# Mutations at the interface between a minibinder and CtsR

An aspartate, set on a helix immediately before a valine, put a negative charge beside nonpolar surface at the binding site on CtsR, a transcriptional regulator from Lactobacillales. All structures and effects on binding described here came from computation, not experiment.

Target sequence: MADENISDLIEHYLKEILAENEQVKIRRSEIAGLFDVVPSQINYVINTRFTIQNGYIVESKRGGGGYIRIEKVHLLDDIDVLNSLIAAIGNKLSKRDSETIVQTLYNNELINRREVSIILAAIDKDAIDLNNSDLTDILRANIMVSILNRLRYER

Starting binder, 86 residues: QSAAERRRERRRAALKYVESKLEEMLRILKVLEEDDDGDDDDIEEIRELIREFIKELLKLLRQGASPISLVGNAAHFVRRARKIIQ

That aspartate, target Asp80, faced the binder's first helix, while the binder's third helix ran along target Val81, Leu85, Ala88 and Ile101. Each mutant was made from the best binder so far, the incumbent, and compared with it.

## Mutant 1

With arginine 10 to tyrosine, arginine 27 to tyrosine and isoleucine 68 to histidine, the binder was predicted to bind more weakly. In the incumbent, Arg10 lay against target Ala88 and Gly90, Arg27 paired with target Glu71, and Ile68 nestled among target Ala88, Ile89, Asp97, Thr100 and Ile101. Polar histidine may have suited that largely nonpolar patch poorly, but the mutant could not be placed reliably.

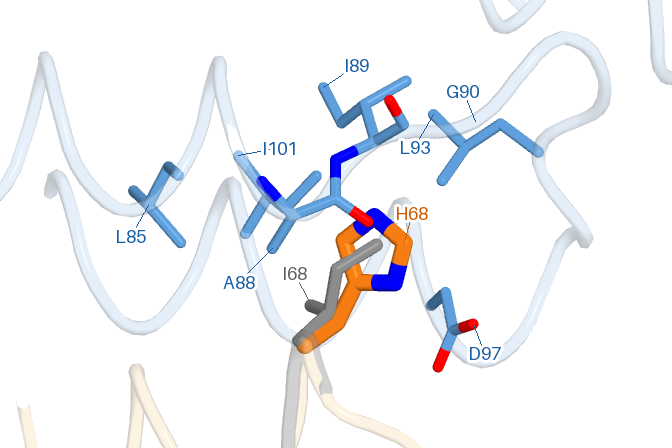
Isoleucine 68 to histidine, overlaid on the incumbent's pose near target Ala88, Ile89 and Ile101, with the old side chain gray, the new orange and target residues blue. Throughout, dashed lines are the polar contacts of just the one model drawn; the text follows the consensus of the predictions, so the two can differ.

## Mutant 2

Serine 66 to glutamate, glycine 72 to alanine and alanine 75 to glutamine made the modelled interface deteriorate. The binder's loop residue Ser66 had hydrogen-bonded to target Asp97, Gly72 had grazed target Thr104, and Ala75 had rested on target Val81. The new geometry was uncertain, leaving charge repulsion at 66 and crowding at 75 as possibilities.

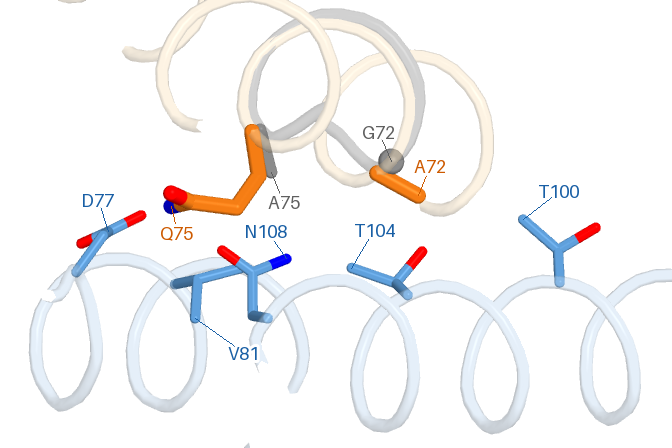
Alanine 75 to glutamine and glycine 72 to alanine, overlaid on the incumbent's pose near target Val81 and Thr104.

## Mutant 3

Alanine 75 to glycine, alone, weakened predicted binding. No dependable pose emerged, but losing the methyl group probably removed packing against target Val81 and may have loosened the binder's third helix.

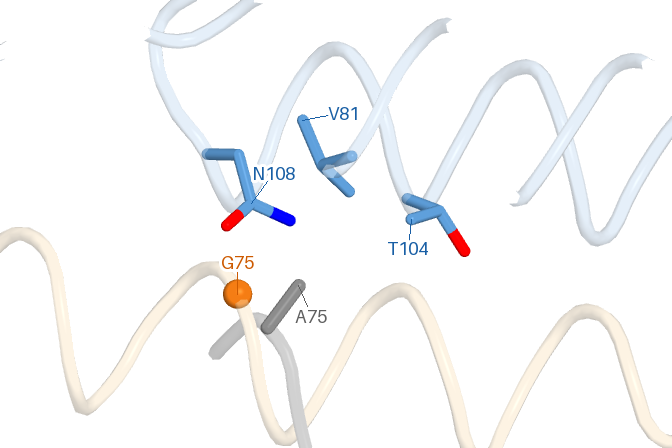
Alanine 75 to glycine beside target Val81, Thr104 and Asn108.

## Mutant 4

After arginine 10 to tryptophan, arginine 79 to histidine and glutamine 86 to methionine, the modelled interface deteriorated. Binder Arg79 had hydrogen-bonded to the backbone of target Asn107 and formed a salt bridge with target Glu109; binder Gln86 had only brushed target Leu76. A shorter, mostly neutral histidine would probably not replace that arginine, although the new contacts were unresolved.

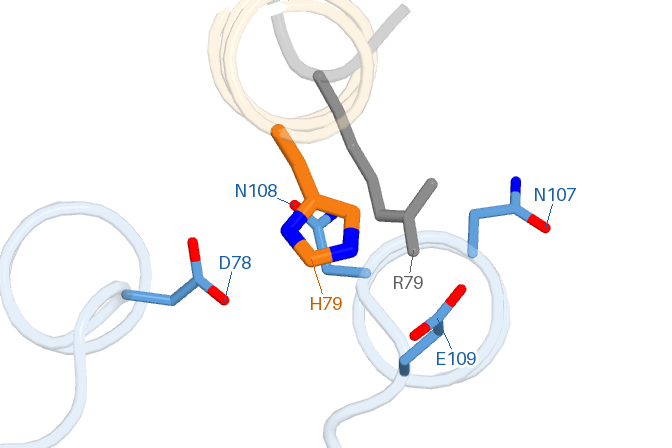
Arginine 79 to histidine near target Asn107, Asn108 and Glu109.

## Mutant 5

The combination of isoleucine 68 to methionine, glycine 72 to alanine and lysine 83 to arginine was predicted to bind more weakly. Binder Lys83 had paired with target Glu109, and arginine preserved its charge. The longer methionine may have fitted poorly by target Ile89 and Ile101, but without a trustworthy pose the cause stayed open.

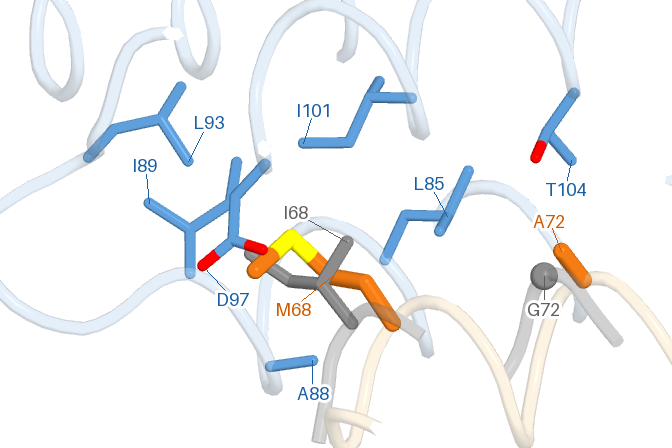
Isoleucine 68 to methionine and glycine 72 to alanine near target Ile89, Ile101 and Thr104.

## Mutant 6

Arginine 27 to glutamine left predicted binding essentially unchanged, and the incumbent stayed. The mutation removed the charge that had paired with target Glu71, suggesting that this salt bridge contributed little, though the mutant's placement was uncertain.

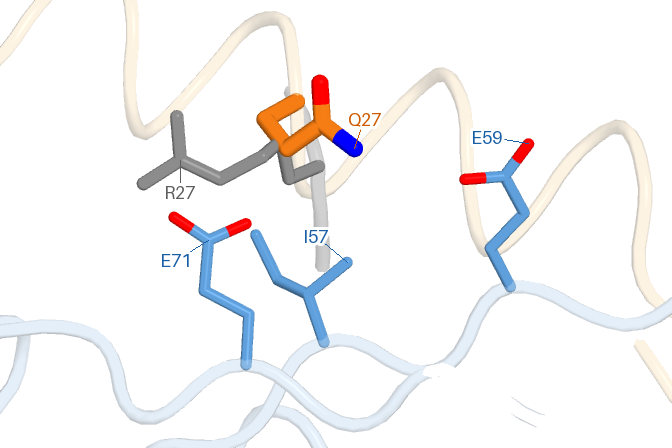
Arginine 27 to glutamine near target Ile57, Glu59 and Glu71.

## Mutant 7

Valine 71 to proline, arginine 79 to lysine and arginine 82 to tyrosine gave a poorer modelled interface. Binder Val71 had packed against target Ser84 and Leu85, while binder Arg82 had engaged target His74, Leu75 and Asp77. Proline lacks a backbone amide hydrogen and may have distorted the third helix, but no reliable structure showed this.

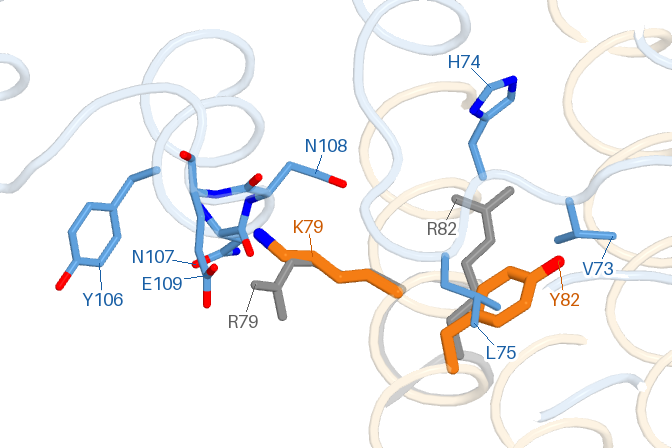
Arginine 79 to lysine and arginine 82 to tyrosine, overlaid on the incumbent's pose near target His74, Leu75 and Glu109.

## Mutant 8

Carrying only isoleucine 68 to arginine, the binder was predicted to bind more weakly, so the starting design remained the incumbent. The new contacts could not be established, but a long, charged side chain was probably costly to bury by target Ala88, Ile89 and Ile101, even with target Asp97 nearby.

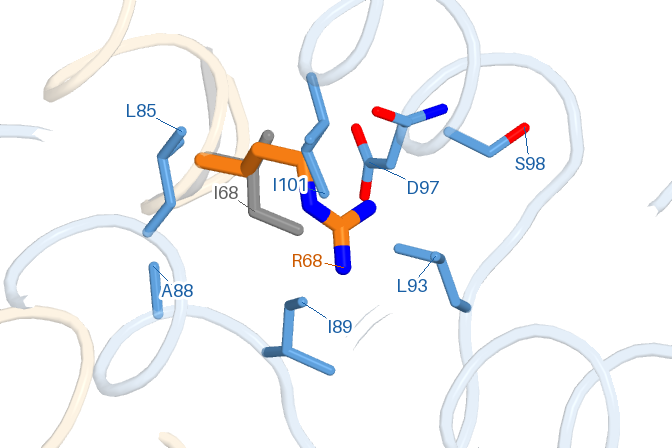
Isoleucine 68 to arginine, overlaid on the incumbent's pose near target Ile89, Asp97 and Ile101.

## Mutant 9

With tyrosine 17 to phenylalanine, the binder was predicted to bind far more tightly and became the incumbent. Both rings packed from the first helix against target Asp80, Val81 and Ser84, so removing the hydroxyl may have spared the cost of burying a polar group. Elsewhere, binder Glu24 gained hydrogen bonds to the backbone of target His74 and Leu75, and binder Lys83 lost its salt bridge, suggesting a shift in how the binder sat.

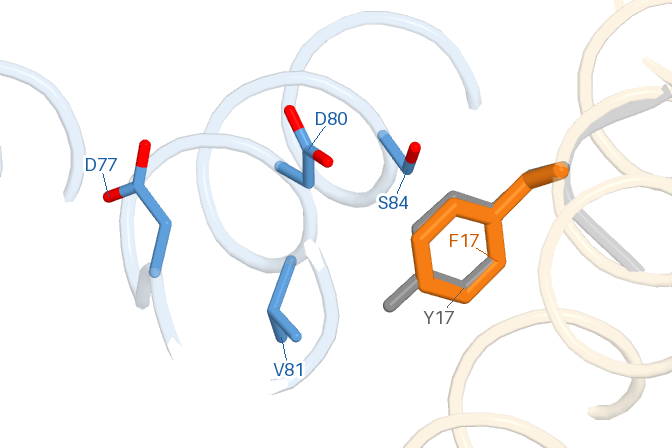
Tyrosine 17 to phenylalanine beside target Asp80, Val81 and Ser84.

## Mutant 10

Isoleucine 28 to proline, glycine 72 to tyrosine and alanine 81 to valine made the modelled interface deteriorate sharply. In the incumbent, Ile28 packed against target Ile57 and Leu75, while Gly72 and Ala81 scarcely reached the target. Proline may have disrupted the first helix, and tyrosine may have crowded target Thr104, but no credible pose distinguished these explanations.

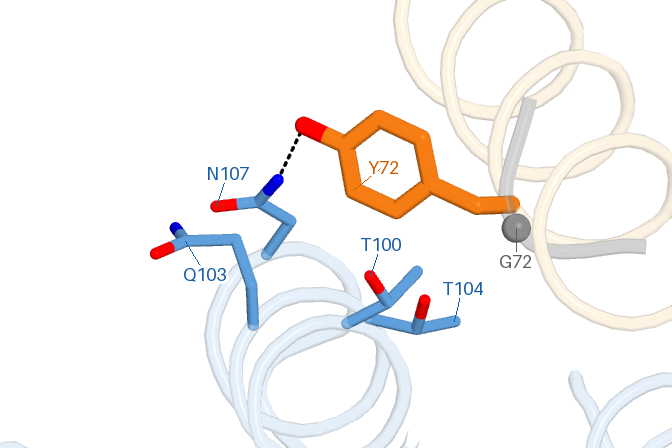
Glycine 72 to tyrosine near target Thr100, Gln103 and Thr104.

## Mutant 11

Serine 20 to arginine, glutamate 24 to arginine and arginine 82 to tyrosine improved the modelled interface, and all were carried forward. Binder Ser20 had made no lasting contact, whereas Arg20 formed a salt bridge with target Asp80 and a hydrogen bond to target Ser84. Binder position 24 traded its backbone hydrogen bonds for salt bridges with target Glu71 and Asp77.

Binder Arg82 had engaged target Leu75, Leu76 and Asp78; the tyrosine instead lay against target Val73 and hydrogen-bonded to target Asp77. Added positive charge on the first helix plausibly suited this acidic surface, although no mutation was tested separately.

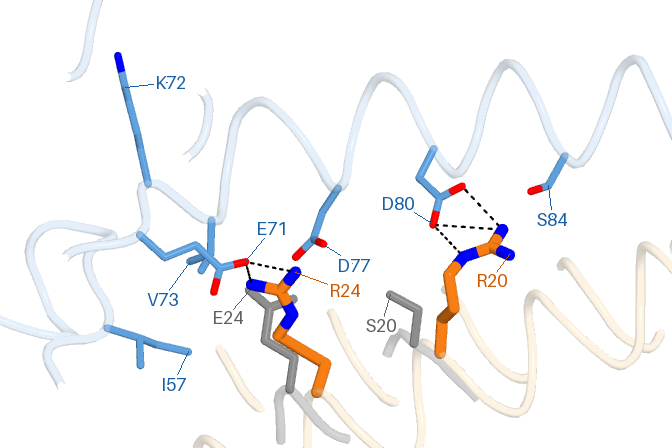
Glutamate 24 to arginine and serine 20 to arginine near target Glu71, Asp77, Asp80 and Ser84.

## Mutant 12

Lysine 21 to alanine yielded a design predicted to bind more weakly. The lysine had formed salt bridges with target Asp77 and Asp80, whereas alanine merely skimmed target Leu76. New packing on that leucine by binder Phe17, Arg20 and Arg24 apparently did not make up for the lost charge.

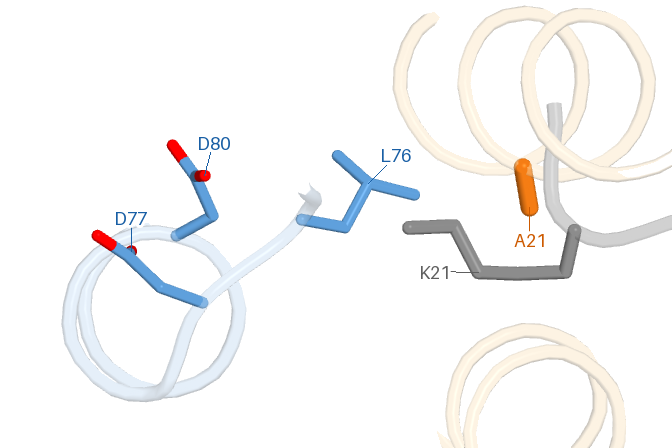
Lysine 21 to alanine near target Leu76, Asp77 and Asp80.

## Mutant 13

With serine 69 to threonine, tyrosine 82 to lysine and lysine 83 to arginine, the modelled interface deteriorated. Binder position 69 stayed peripheral. Binder Lys82 rested on target Leu75 without the tyrosine's hydrogen bond, and binder Arg83 lacked the salt bridge to target Glu109 that lysine had regained in the incumbent. Binder Arg27 also parted from target Glu59. Any of these losses could have contributed.

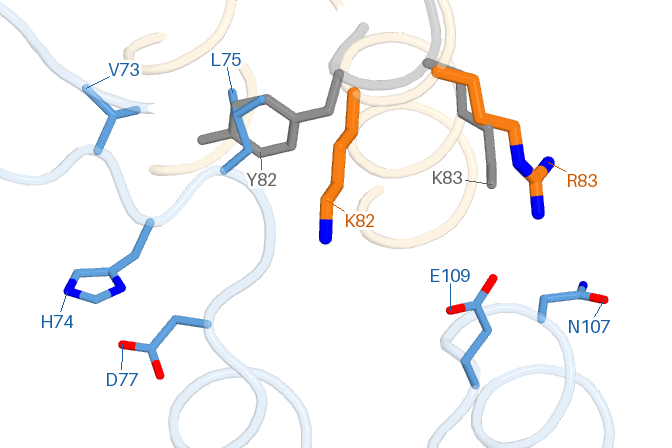
Tyrosine 82 to lysine and lysine 83 to arginine near target Leu75, Asp77 and Glu109.

## Mutant 14

The mutant combining serine 66 to threonine, isoleucine 68 to valine and glycine 72 to alanine was predicted to bind more tightly and became the incumbent. Binder Thr66 kept the hydrogen bond to target Asp97 and added packing against it. Binder Val68 occupied the same patch as isoleucine but no longer reached target Ile89. Binder Ala72 made only glancing contact and may have steadied its helix, but it had also appeared in mutants 2 and 5, so its own effect was unclear.

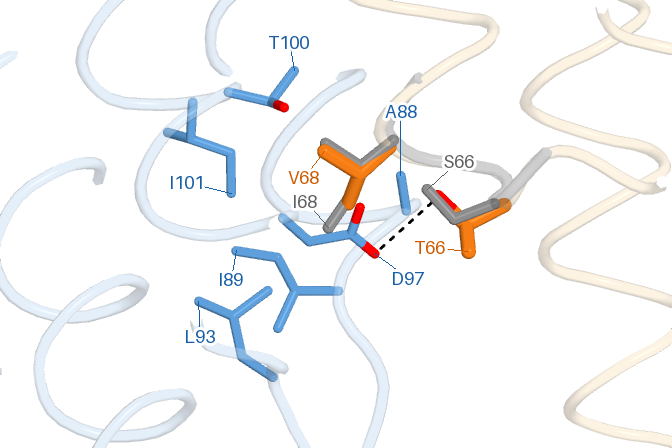
Isoleucine 68 to valine and serine 66 to threonine near target Ala88, Asp97 and Ile101.

## Mutant 15

Arginine 20 to tyrosine, arginine 27 to lysine and valine 31 to tyrosine made little difference to predicted binding and were not retained. Salt bridges from binder position 20 to target Asp80 and from 27 to target Glu59 disappeared. Perhaps in compensation, binder Tyr31 extended the packing on target Ile52 and Ile57 to Val58, and binder Lys21 and Arg24 gained polar contacts.

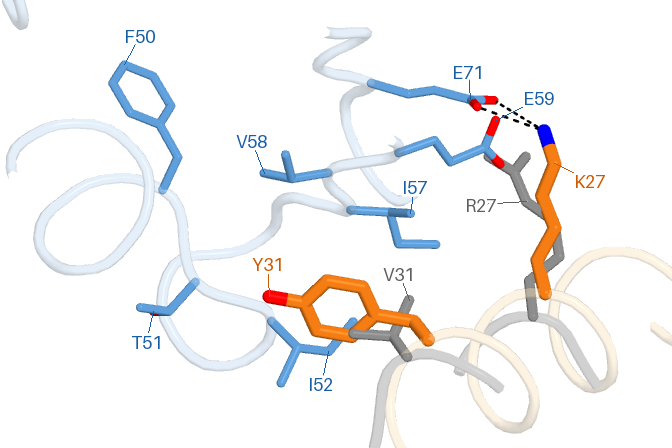
Arginine 27 to lysine and valine 31 to tyrosine near target Ile52, Ile57, Val58 and Glu71.

## Mutant 16

Arginine 10 to tryptophan, arginine 27 to glycine and isoleucine 28 to threonine caused the modelled interface to deteriorate. Binder Trp10 added contact with target Asn91, but Gly27 gave up target Ile57, Glu59 and Glu71, and Thr28 kept target Ile52 while losing Leu75. Since glutamine had been tolerated at 27, lost packing or a less stable helix seemed likelier causes than lost charge alone.

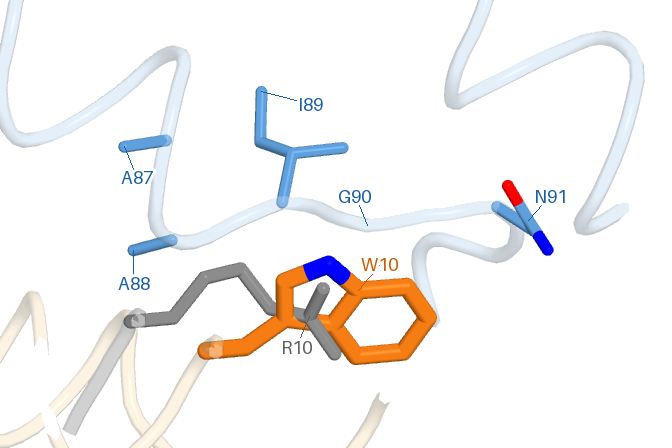
Arginine 10 to tryptophan near target Ala88, Gly90 and Asn91.

## The resulting binder

Mutant 14 was the best design overall and was predicted to bind far more tightly than the start, with a confidently modelled interface. It carried the new residues Phe17, Arg20, Arg24, Thr66, Val68, Ala72 and Tyr82.

Final sequence: QSAAERRRERRRAALKFVERKLERMLRILKVLEEDDDGDDDDIEEIRELIREFIKELLKLLRQGATPVSLVANAAHFVRRAYKIIQ

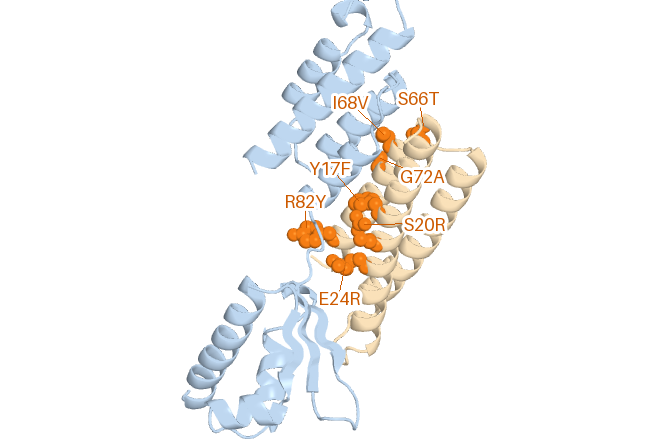
The whole final complex, with CtsR pale blue, the binder pale orange and side chains that differ from the start as orange spheres.

On the binder's first helix, the predictions favored phenylalanine at 17 against target Asp80, Val81 and Ser84, and lysine at 21 facing target Asp80. Single mutations supported both. Arginines at 20 and 24 and tyrosine at 82 were favored as a group, although their contacts shifted between designs. Nonpolar residues at binder positions 28 and 31 covered target Ile52, Ile57 and Leu75, while charge at binder position 27 appeared dispensable.

In and just before the third helix, the favored binder placed a small hydroxyl-bearing residue at 66 for target Asp97, branched aliphatic residues at 68 and 71 for target Ala88, Ile101 and Leu85, and arginine at 79 for target Glu109. The predictions argued directly against arginine at 68, glycine at 75 and alanine at 21. Less certainly, because the evidence came from combined mutations, they also disfavored a bulky residue at 72 and proline within either contacting helix.